# Editing a nanobody against a MoaD/ThiS family protein

The target is a bacterial MoaD/ThiS family protein: MATVFLSPDLRELAGGQTKVHVLGQTVRAVVDELDVQFPGMKDRLCNGAYFKPSQTVAVDDIAYTNRVAMYQEVGPDSEVHFITAISGG

The starting nanobody, numbered sequentially: ELQLVESGGGLVQAGGSLTVSCAASGRTLSDYISGWSRQAPGKERELVAGINRRGTTFYADTVKGRFTISRDNAKNTLYLQMNSLKPEDTAMYYCAAFELYRDGDTREYWGQGTQVTVSG

Modelled complex:
């Protein structure tokens, strides 16, 4: 299972947990499973089927945005971070 | 603490080349995930190129083959070499750096941006 590190804005949906373990072989599968376990996660991260324009995700220290982010492969030991968009950018 | 300052933007003719630079100070840039984002009027902000702490690079499909990101650790500076420029590349280009913590916190660092304008 991938380790998903939850940003402060997501932790309230997961009972305050800072990290969770999620099944999924793509970023999309991980986000879908995260929302199954913690309802509301997808609404926080996405507009429909893709990330909000301001949402960045890092998979194993490589940052992705937009539609291409959802297609990235996630391994069984991958680390996933959600990065909130900078207010000044 | 980490400060980022972009430079090198300007006006260039379509098909031309331009390099933008991001001078980092206060911290060692290679300790961060970093990259270049751009935003044109009426468009989504787009991370066009990234480089991780080990030097592994990523490019958006829209710029792959035309843009090259590099990091000069001795100068603590990030570069974006842009070749075969198109009017669609016209945007404000921002240098970004990200710090990922194991408790899920993140820190983001952004410069003020540098304008790149490509005329046909």

Every structure and binding outcome here is a prediction, with no measured affinity behind it.

## Arg102Trp and Glu108Leu

Problem: What happens when two charged residues in the binder's CDR3 loop become hydrophobic?

Solution: Predicted binding is weaker. Arg102 originally pairs with target Glu79 and rests on Phe5, while Glu108 meets target Ile83 and Ala85. Losing the salt bridge may matter, but the variant cannot be placed reliably. The start remains the reference, which changes only when a variant improves on it.

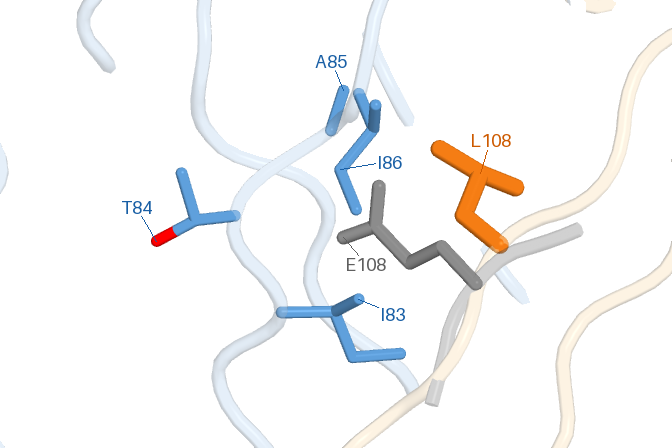
Glu108Leu, old side chain gray and new orange, with target Ile83 and Ala85 in blue. Only one of the repeated predictions is pictured each time, with dashes for its possible hydrogen bonds; the text goes by what most predictions agree on, which may be fewer bonds.

## Tyr101Asn and Thr106Asn

Problem: How do two asparagines fare in CDR3?

Solution: Computed binding goes up, and this variant becomes the reference. Asn106 keeps threonine's contact with target Ile83, adds His81 and hydrogen-bonds to the Phe82 backbone. Binder position 101 loses its backbone bond to target His81. The longer amide at 106 plausibly outweighs that loss, though neither edit is tested alone.

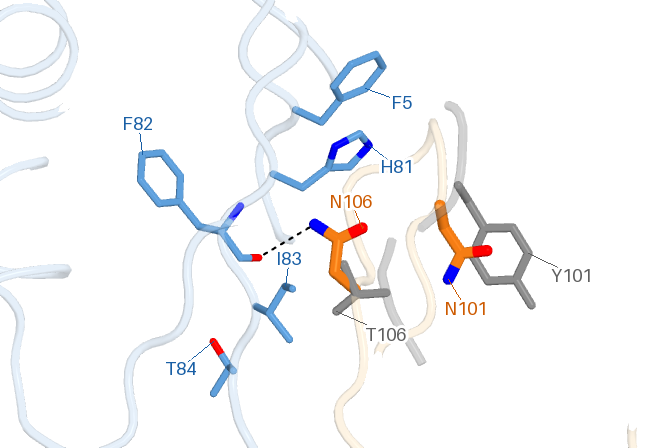
Thr106Asn and Tyr101Asn with target His81, Phe82 and Ile83.

## Arg54Tyr and Phe58Trp

Problem: What does more aromatic surface do in CDR2?

Solution: Predicted binding weakens. Trp58 keeps the packing on target Ile62 and Ala63 and adds a bond to the latter's backbone. Position 54 still only grazes target Asp61, while binder Arg53 loses its backbone bond to that residue, possibly offsetting the gain.

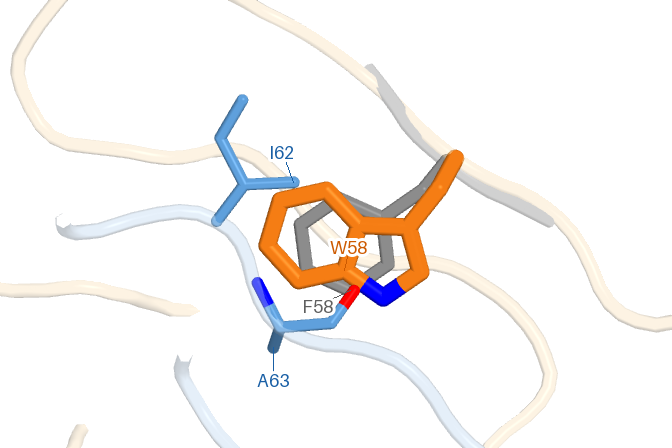
Phe58Trp by target Ile62 and Ala63, with the old binder overlaid on the new pose.

## Ile33Phe, Phe58Asn and Asn106Ala

Problem: What if CDR1 gains a ring, CDR2 loses one and CDR3 loses an amide?

Solution: Computed binding drops sharply, leaving no dependable pose. Alanine cannot make Asn106's side-chain bond to target Phe82, and phenylalanine may crowd target Asp61, where Ile33 rests.

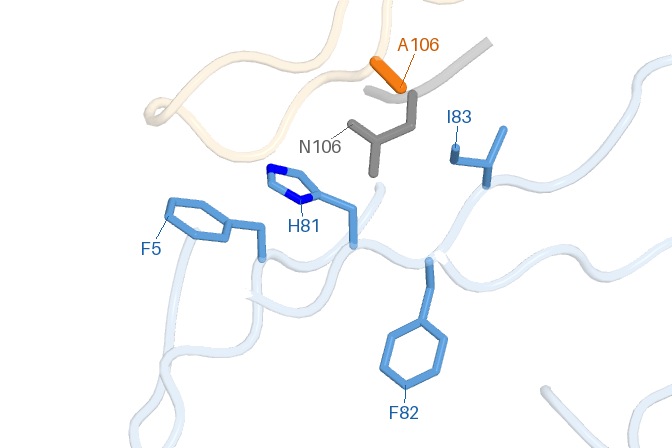
Asn106Ala with target His81, Phe82 and Ile83.

## Leu100Ile and Asn106Phe

Problem: How does CDR3 respond to a shifted branch and an added ring?

Solution: Predicted binding is much weaker, and the new contacts are uncertain. In the reference, both residues lie against target His81 and Ile83. Reshaping them probably disturbs that fit, and phenylalanine's ring cannot replace the amide's hydrogen bond.

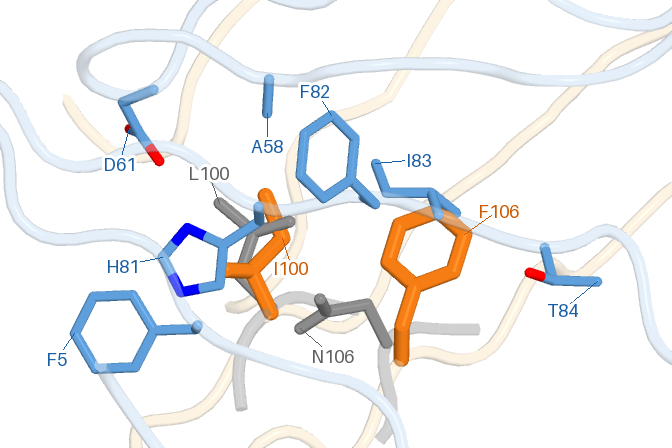
Asn106Phe and Leu100Ile, overlaid on the earlier pose, by target His81 and Ile83.

## Arg54Gln, Leu100Thr and Tyr109Pro

Problem: What follows from neutralizing a CDR2 arginine and placing threonine and proline in CDR3?

Solution: Computed binding falls steeply, without a trustworthy complex. Threonine may be too short and polar to replace Leu100 against target Ala58, His81 and Ile83. Binder Arg54 and Tyr109 contribute little contact, but proline could distort the backbone.

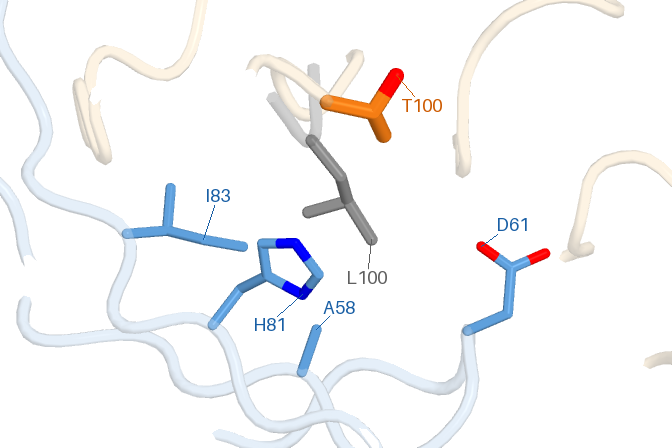
Leu100Thr, overlaid on the earlier pose, by target Ala58, His81 and Ile83.

## Ile33Lys, Arg53Glu and Phe58Tyr

Problem: Suppose CDR1 gains a positive charge, while CDR2 reverses one and adds a hydroxyl. What then?

Solution: Predicted binding is far weaker, and no clear pose emerges. Ile33 and Arg53 both meet target Asp61 in the reference, so glutamate at 53 would likely turn a salt bridge into repulsion.

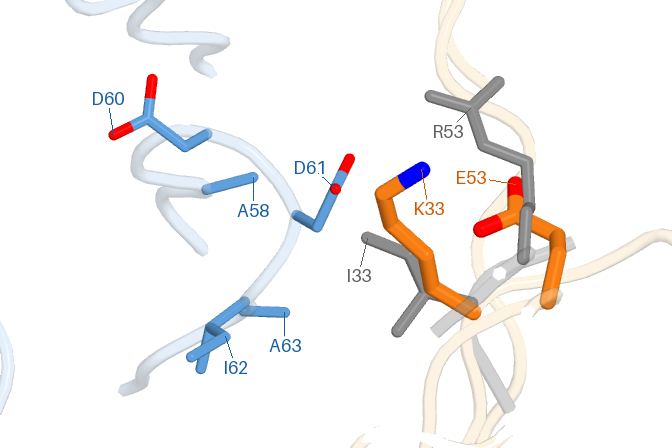
Ile33Lys and Arg53Glu with target Asp60 and Asp61.

## Ile33Met and Arg53Lys

Problem: What about edits that preserve hydrophobicity at 33 and charge at 53?

Solution: Computed binding goes down a long way. Met33 reaches beyond target Asp61 to Ala58, Ile62 and Ala63, but Lys53 loses the salt bridge and backbone bond to target Asp61. Keeping a charge does not guarantee keeping its interaction.

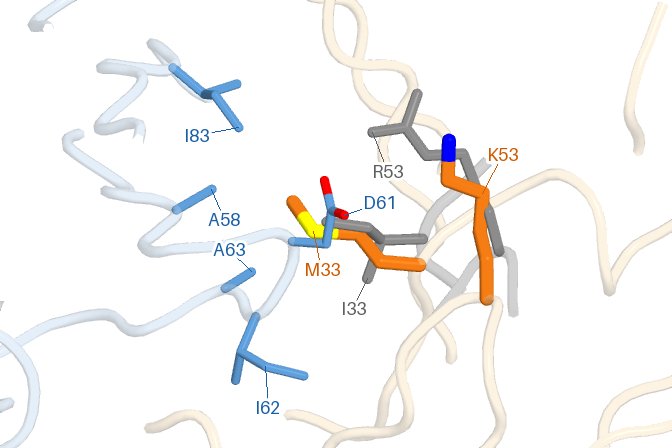
Ile33Met and Arg53Lys with target Ala58, Asp61 and Ile62.

## Ile33Leu and Arg53Pro

Problem: How do leucine and proline fare at the same positions?

Solution: Predicted binding weakens greatly. The pose is unresolved, but proline has neither a charge nor a backbone NH, so the reference's hold on target Asp61 probably suffers.

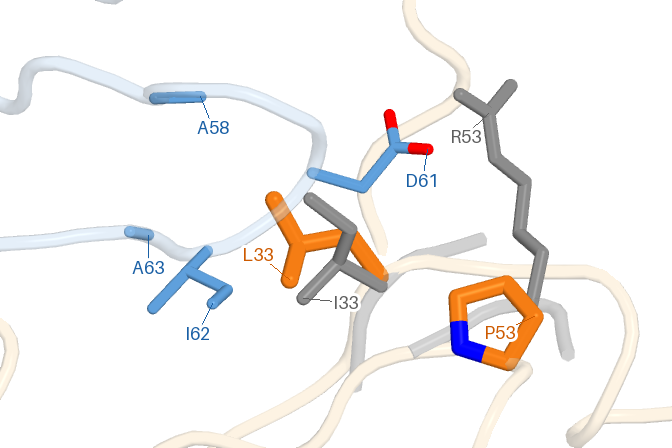
Ile33Leu and Arg53Pro with target Asp61 and Ile62.

## Phe98Met and Asn106Leu

Problem: What do two aliphatic side chains do in CDR3?

Solution: Computed binding plunges, with no reliable placement. Methionine may not reproduce the way Phe98's ring covers target Thr56, Ala63 and Ile83. Leucine resembles asparagine in shape but cannot make its bond to target Phe82.

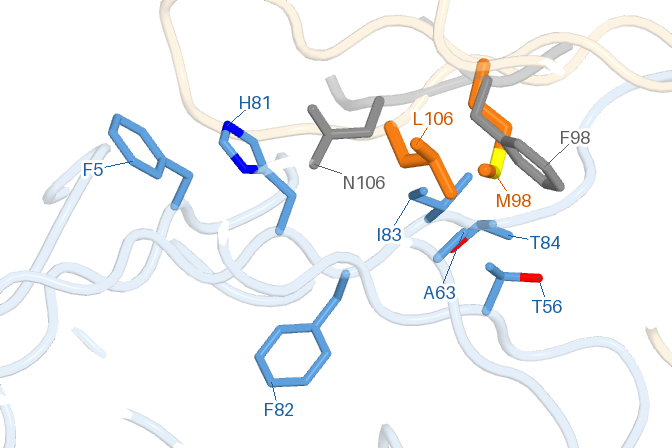
Asn106Leu and Phe98Met, overlaid on the earlier pose, by target Thr56, Phe82 and Ile83.

## Arg53His, Phe58Asn and Glu108Ala

Problem: What happens when two CDR2 side chains and one in CDR3 shrink?

Solution: Predicted binding is stronger, and all three edits enter the reference. His53 packs against target Asp61 without arginine's salt bridge. Asn58 still touches target Ile62 and now bonds to the Ala63 backbone, while Ala108 largely withdraws from target Ala85. Framework residues Glu44 and Leu47 gain hydrogen bonds to target Asn66 and Thr65, respectively. These new bonds may repay the losses. Phe58Asn also appears in an earlier, discarded variant, so accompanying edits matter.

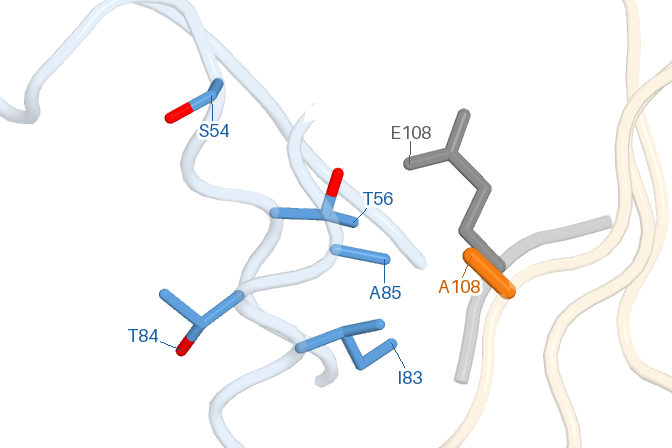
Glu108Ala with target Ile83, Thr84 and Ala85.

## Asn52Gln and Asn101Gly

Problem: What comes of lengthening a CDR2 amide and removing one from CDR3?

Solution: Computed binding goes down. Gln52 reaches the backbone of target Asp60, which asparagine does not. However, position 101 loses the backbone bond it makes to target His81 in the current reference, and the hydrogen bonds just gained by binder Glu44, Leu47 and Asn58 disappear. The local gain seems to cost more elsewhere.

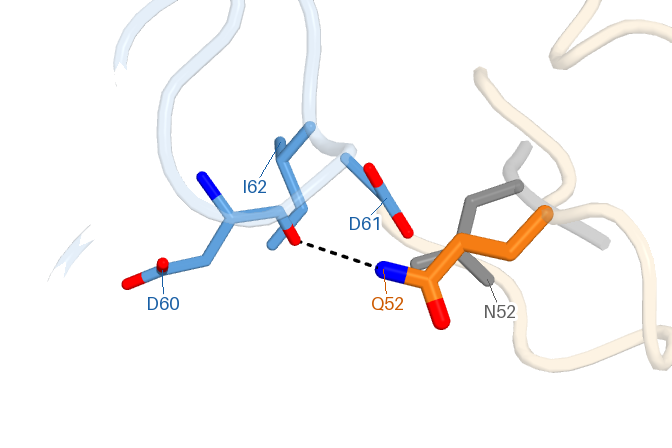
Asn52Gln with target Asp60, Asp61 and Ile62.

## Tyr32Phe and Asn101Tyr

Problem: What if CDR1 sheds a hydroxyl and position 101 returns to tyrosine?

Solution: Computed binding rises, making this the reference. Position 32 has no stable target contact before or after, and Tyr101 gives up the backbone bond to target His81. Binder Asn106 gains a hydrogen bond to that histidine, but the edited residues' own contacts do not explain the result.

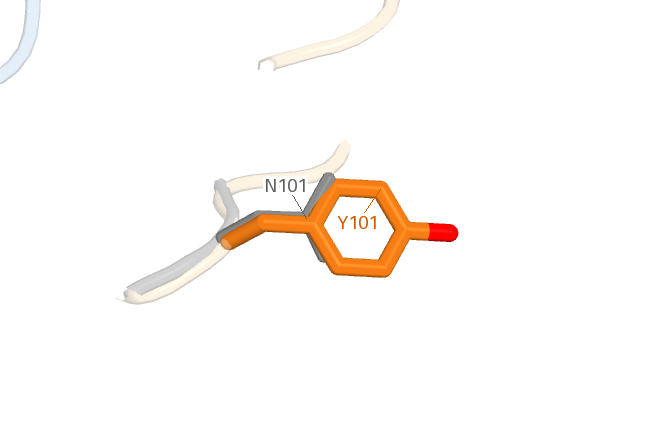
Asn101Tyr, with no target residue near enough to draw.

## Leu100Ile, Gly104Pro and Asp105Thr

Problem: How does CDR3 take three more conformationally restricted residues?

Solution: Predicted binding is weaker. Ile100 trades target Ala58 for Asp61, Pro104 gains a backbone bond to target Arg11, and Thr105 loosens from target Pro8. Binder Arg102 loses target Phe5 and Glu79, suggesting a costly shift of the loop.

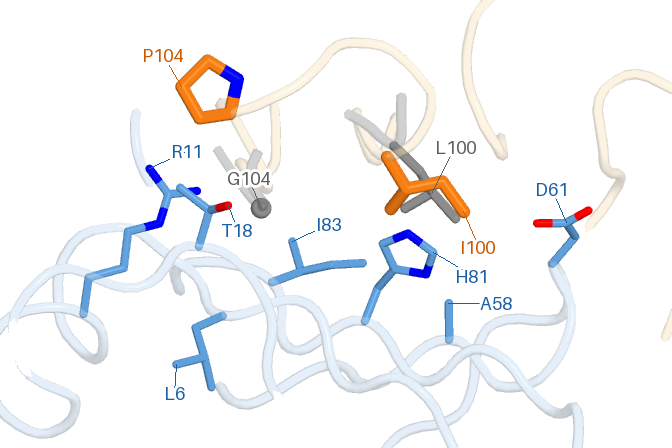
Leu100Ile and Gly104Pro with target Arg11, Ala58 and Asp61.

## Gly104His and Asn106Leu

Problem: What do histidine and leucine bring to this stretch of CDR3?

Solution: Computed binding drops markedly. His104 adds a backbone bond to target Arg11. Leu106 finds target Phe5, Leu6, Ser7 and the Thr84 backbone, but forfeits the hydrogen bonds to His81 and Phe82. Broader packing apparently cannot replace them.

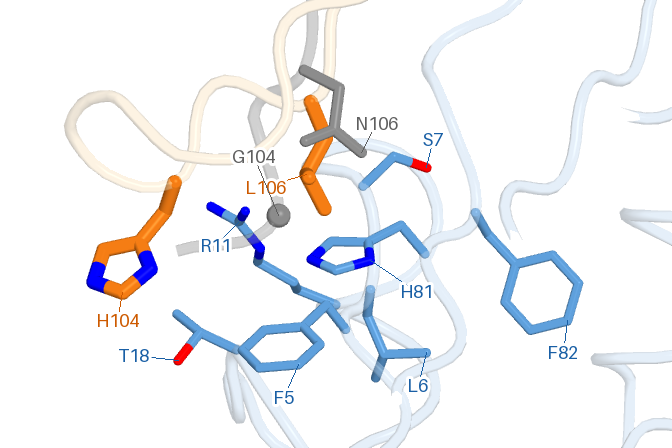
Asn106Leu and Gly104His with target Phe5, Arg11, His81 and Phe82.

## His53Tyr, Tyr101Thr and Asp103Tyr

Problem: What results from redistributing tyrosines across CDR2 and CDR3?

Solution: Much weaker predicted binding results. Positions 53 and 103 keep their contacts with target Asp61 and Arg11, and Thr101 gains a backbone bond to target His81. The cost may be indirect, since binder Asn52 and Asn106 lose hydrogen bonds to target Asp61 and His81, respectively.

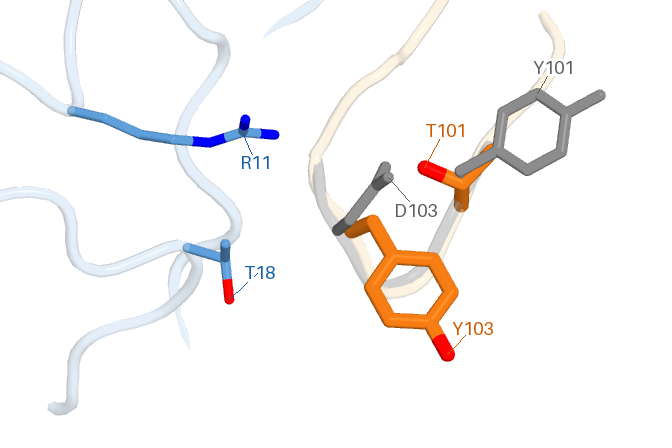
Asp103Tyr and Tyr101Thr with target Arg11 and Thr18.

## Arg102Lys and Gly104Glu

Problem: What if CDR3 swaps one base for another and gains an acid?

Solution: Computed binding falls far. Lys102 retains target Phe5 and Glu79, and Glu104 merely brushes target Arg11, to which binder Asp103 loses its backbone bond. The loop may need glycine's small size or flexibility.

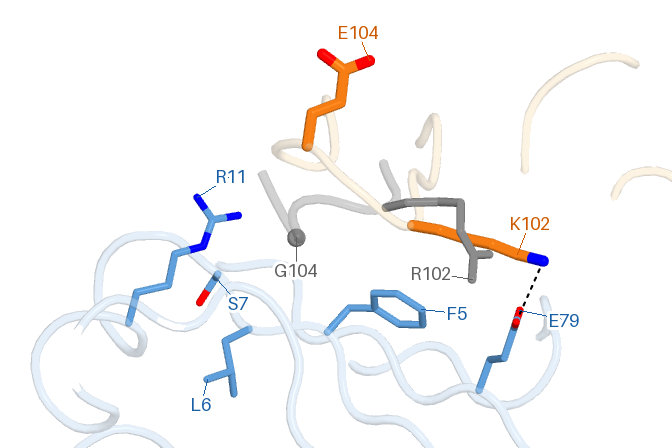
Arg102Lys and Gly104Glu with target Phe5, Arg11 and Glu79.

## Leu100Val and Ala108Asp

Problem: How does CDR3 fare with a shorter residue at 100 and an acid at 108?

Solution: Predicted binding is greatly weakened. Val100 keeps target His81 and Ile83 but no longer reaches Ala58. Asp108 presses on target Ile83 and Ala85 where alanine makes little contact, perhaps paying to shed water beside nonpolar groups.

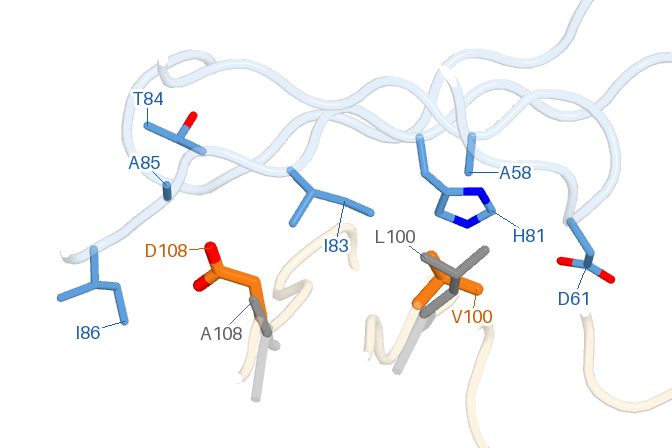
Leu100Val and Ala108Asp with target Ala58, Ile83 and Ala85.

## Arg54Lys and Leu100Ala

Problem: What happens with lysine in CDR2 and only a methyl at 100?

Solution: Computed binding goes down sharply. Lys54 loses the salt bridge that Arg54 now makes with target Asp61. Ala100 gains a backbone bond to target His81 but leaves Ala58 and Ile83. Either loss could contribute.

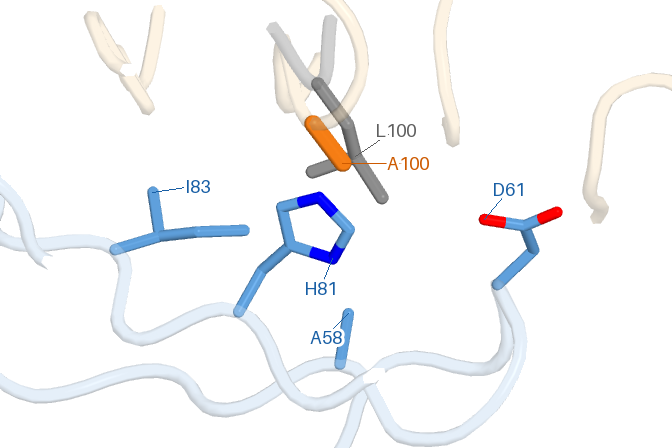
Leu100Ala with target Ala58, His81 and Ile83.

## What the target wants

The best design is the reference reached with Tyr32Phe and Asn101Tyr: ELQLVESGGGLVQAGGSLTVSCAASGRTLSDFISGWSRQAPGKERELVAGINHRGTTNYADTVKGRFTISRDNAKNTLYLQMNSLKPEDTAMYYCAAFELYRDGDNRAYWGQGTQVTVSG

It differs from the start by Tyr32Phe, Arg53His, Phe58Asn, Thr106Asn and Glu108Ala. Its predicted binding is far stronger, and its interface is modelled with confidence.

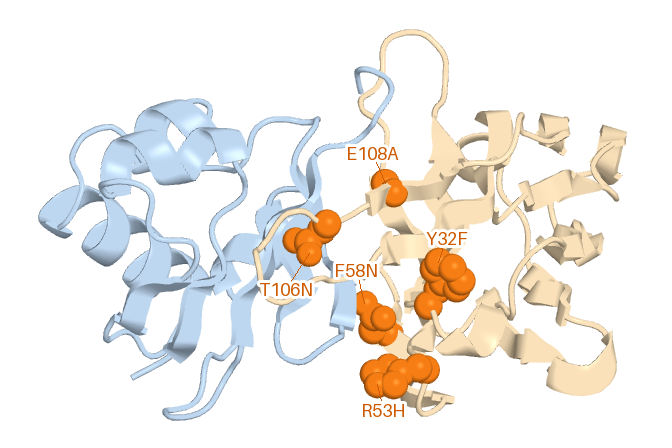
The final complex, target pale blue and binder pale orange, with changed side chains as orange spheres.

The predictions favor a CDR3 that covers target Ile83 with aromatic Phe98 and hydrophobic Leu100, while the amide of Asn106 bonds to target His81 and the Phe82 backbone. Arg102 pairs with target Glu79, and Asp103 makes a backbone bond to target Arg11. Around target Asp61, they favor the binder's hydrophobic Ile33, polar Asn52 and His53, and positive Arg54. Nearby, Asn58 bonds to the target's Ala63 backbone, and framework Leu47 packs against target Ala63 and Thr65.

They disfavor shortening or rebranching binder Leu100, making position 106 nonpolar, enlarging Gly104, replacing Ile33 and treating lysine as equivalent to arginine. Because every variant combines edits, each of these preferences remains an inference.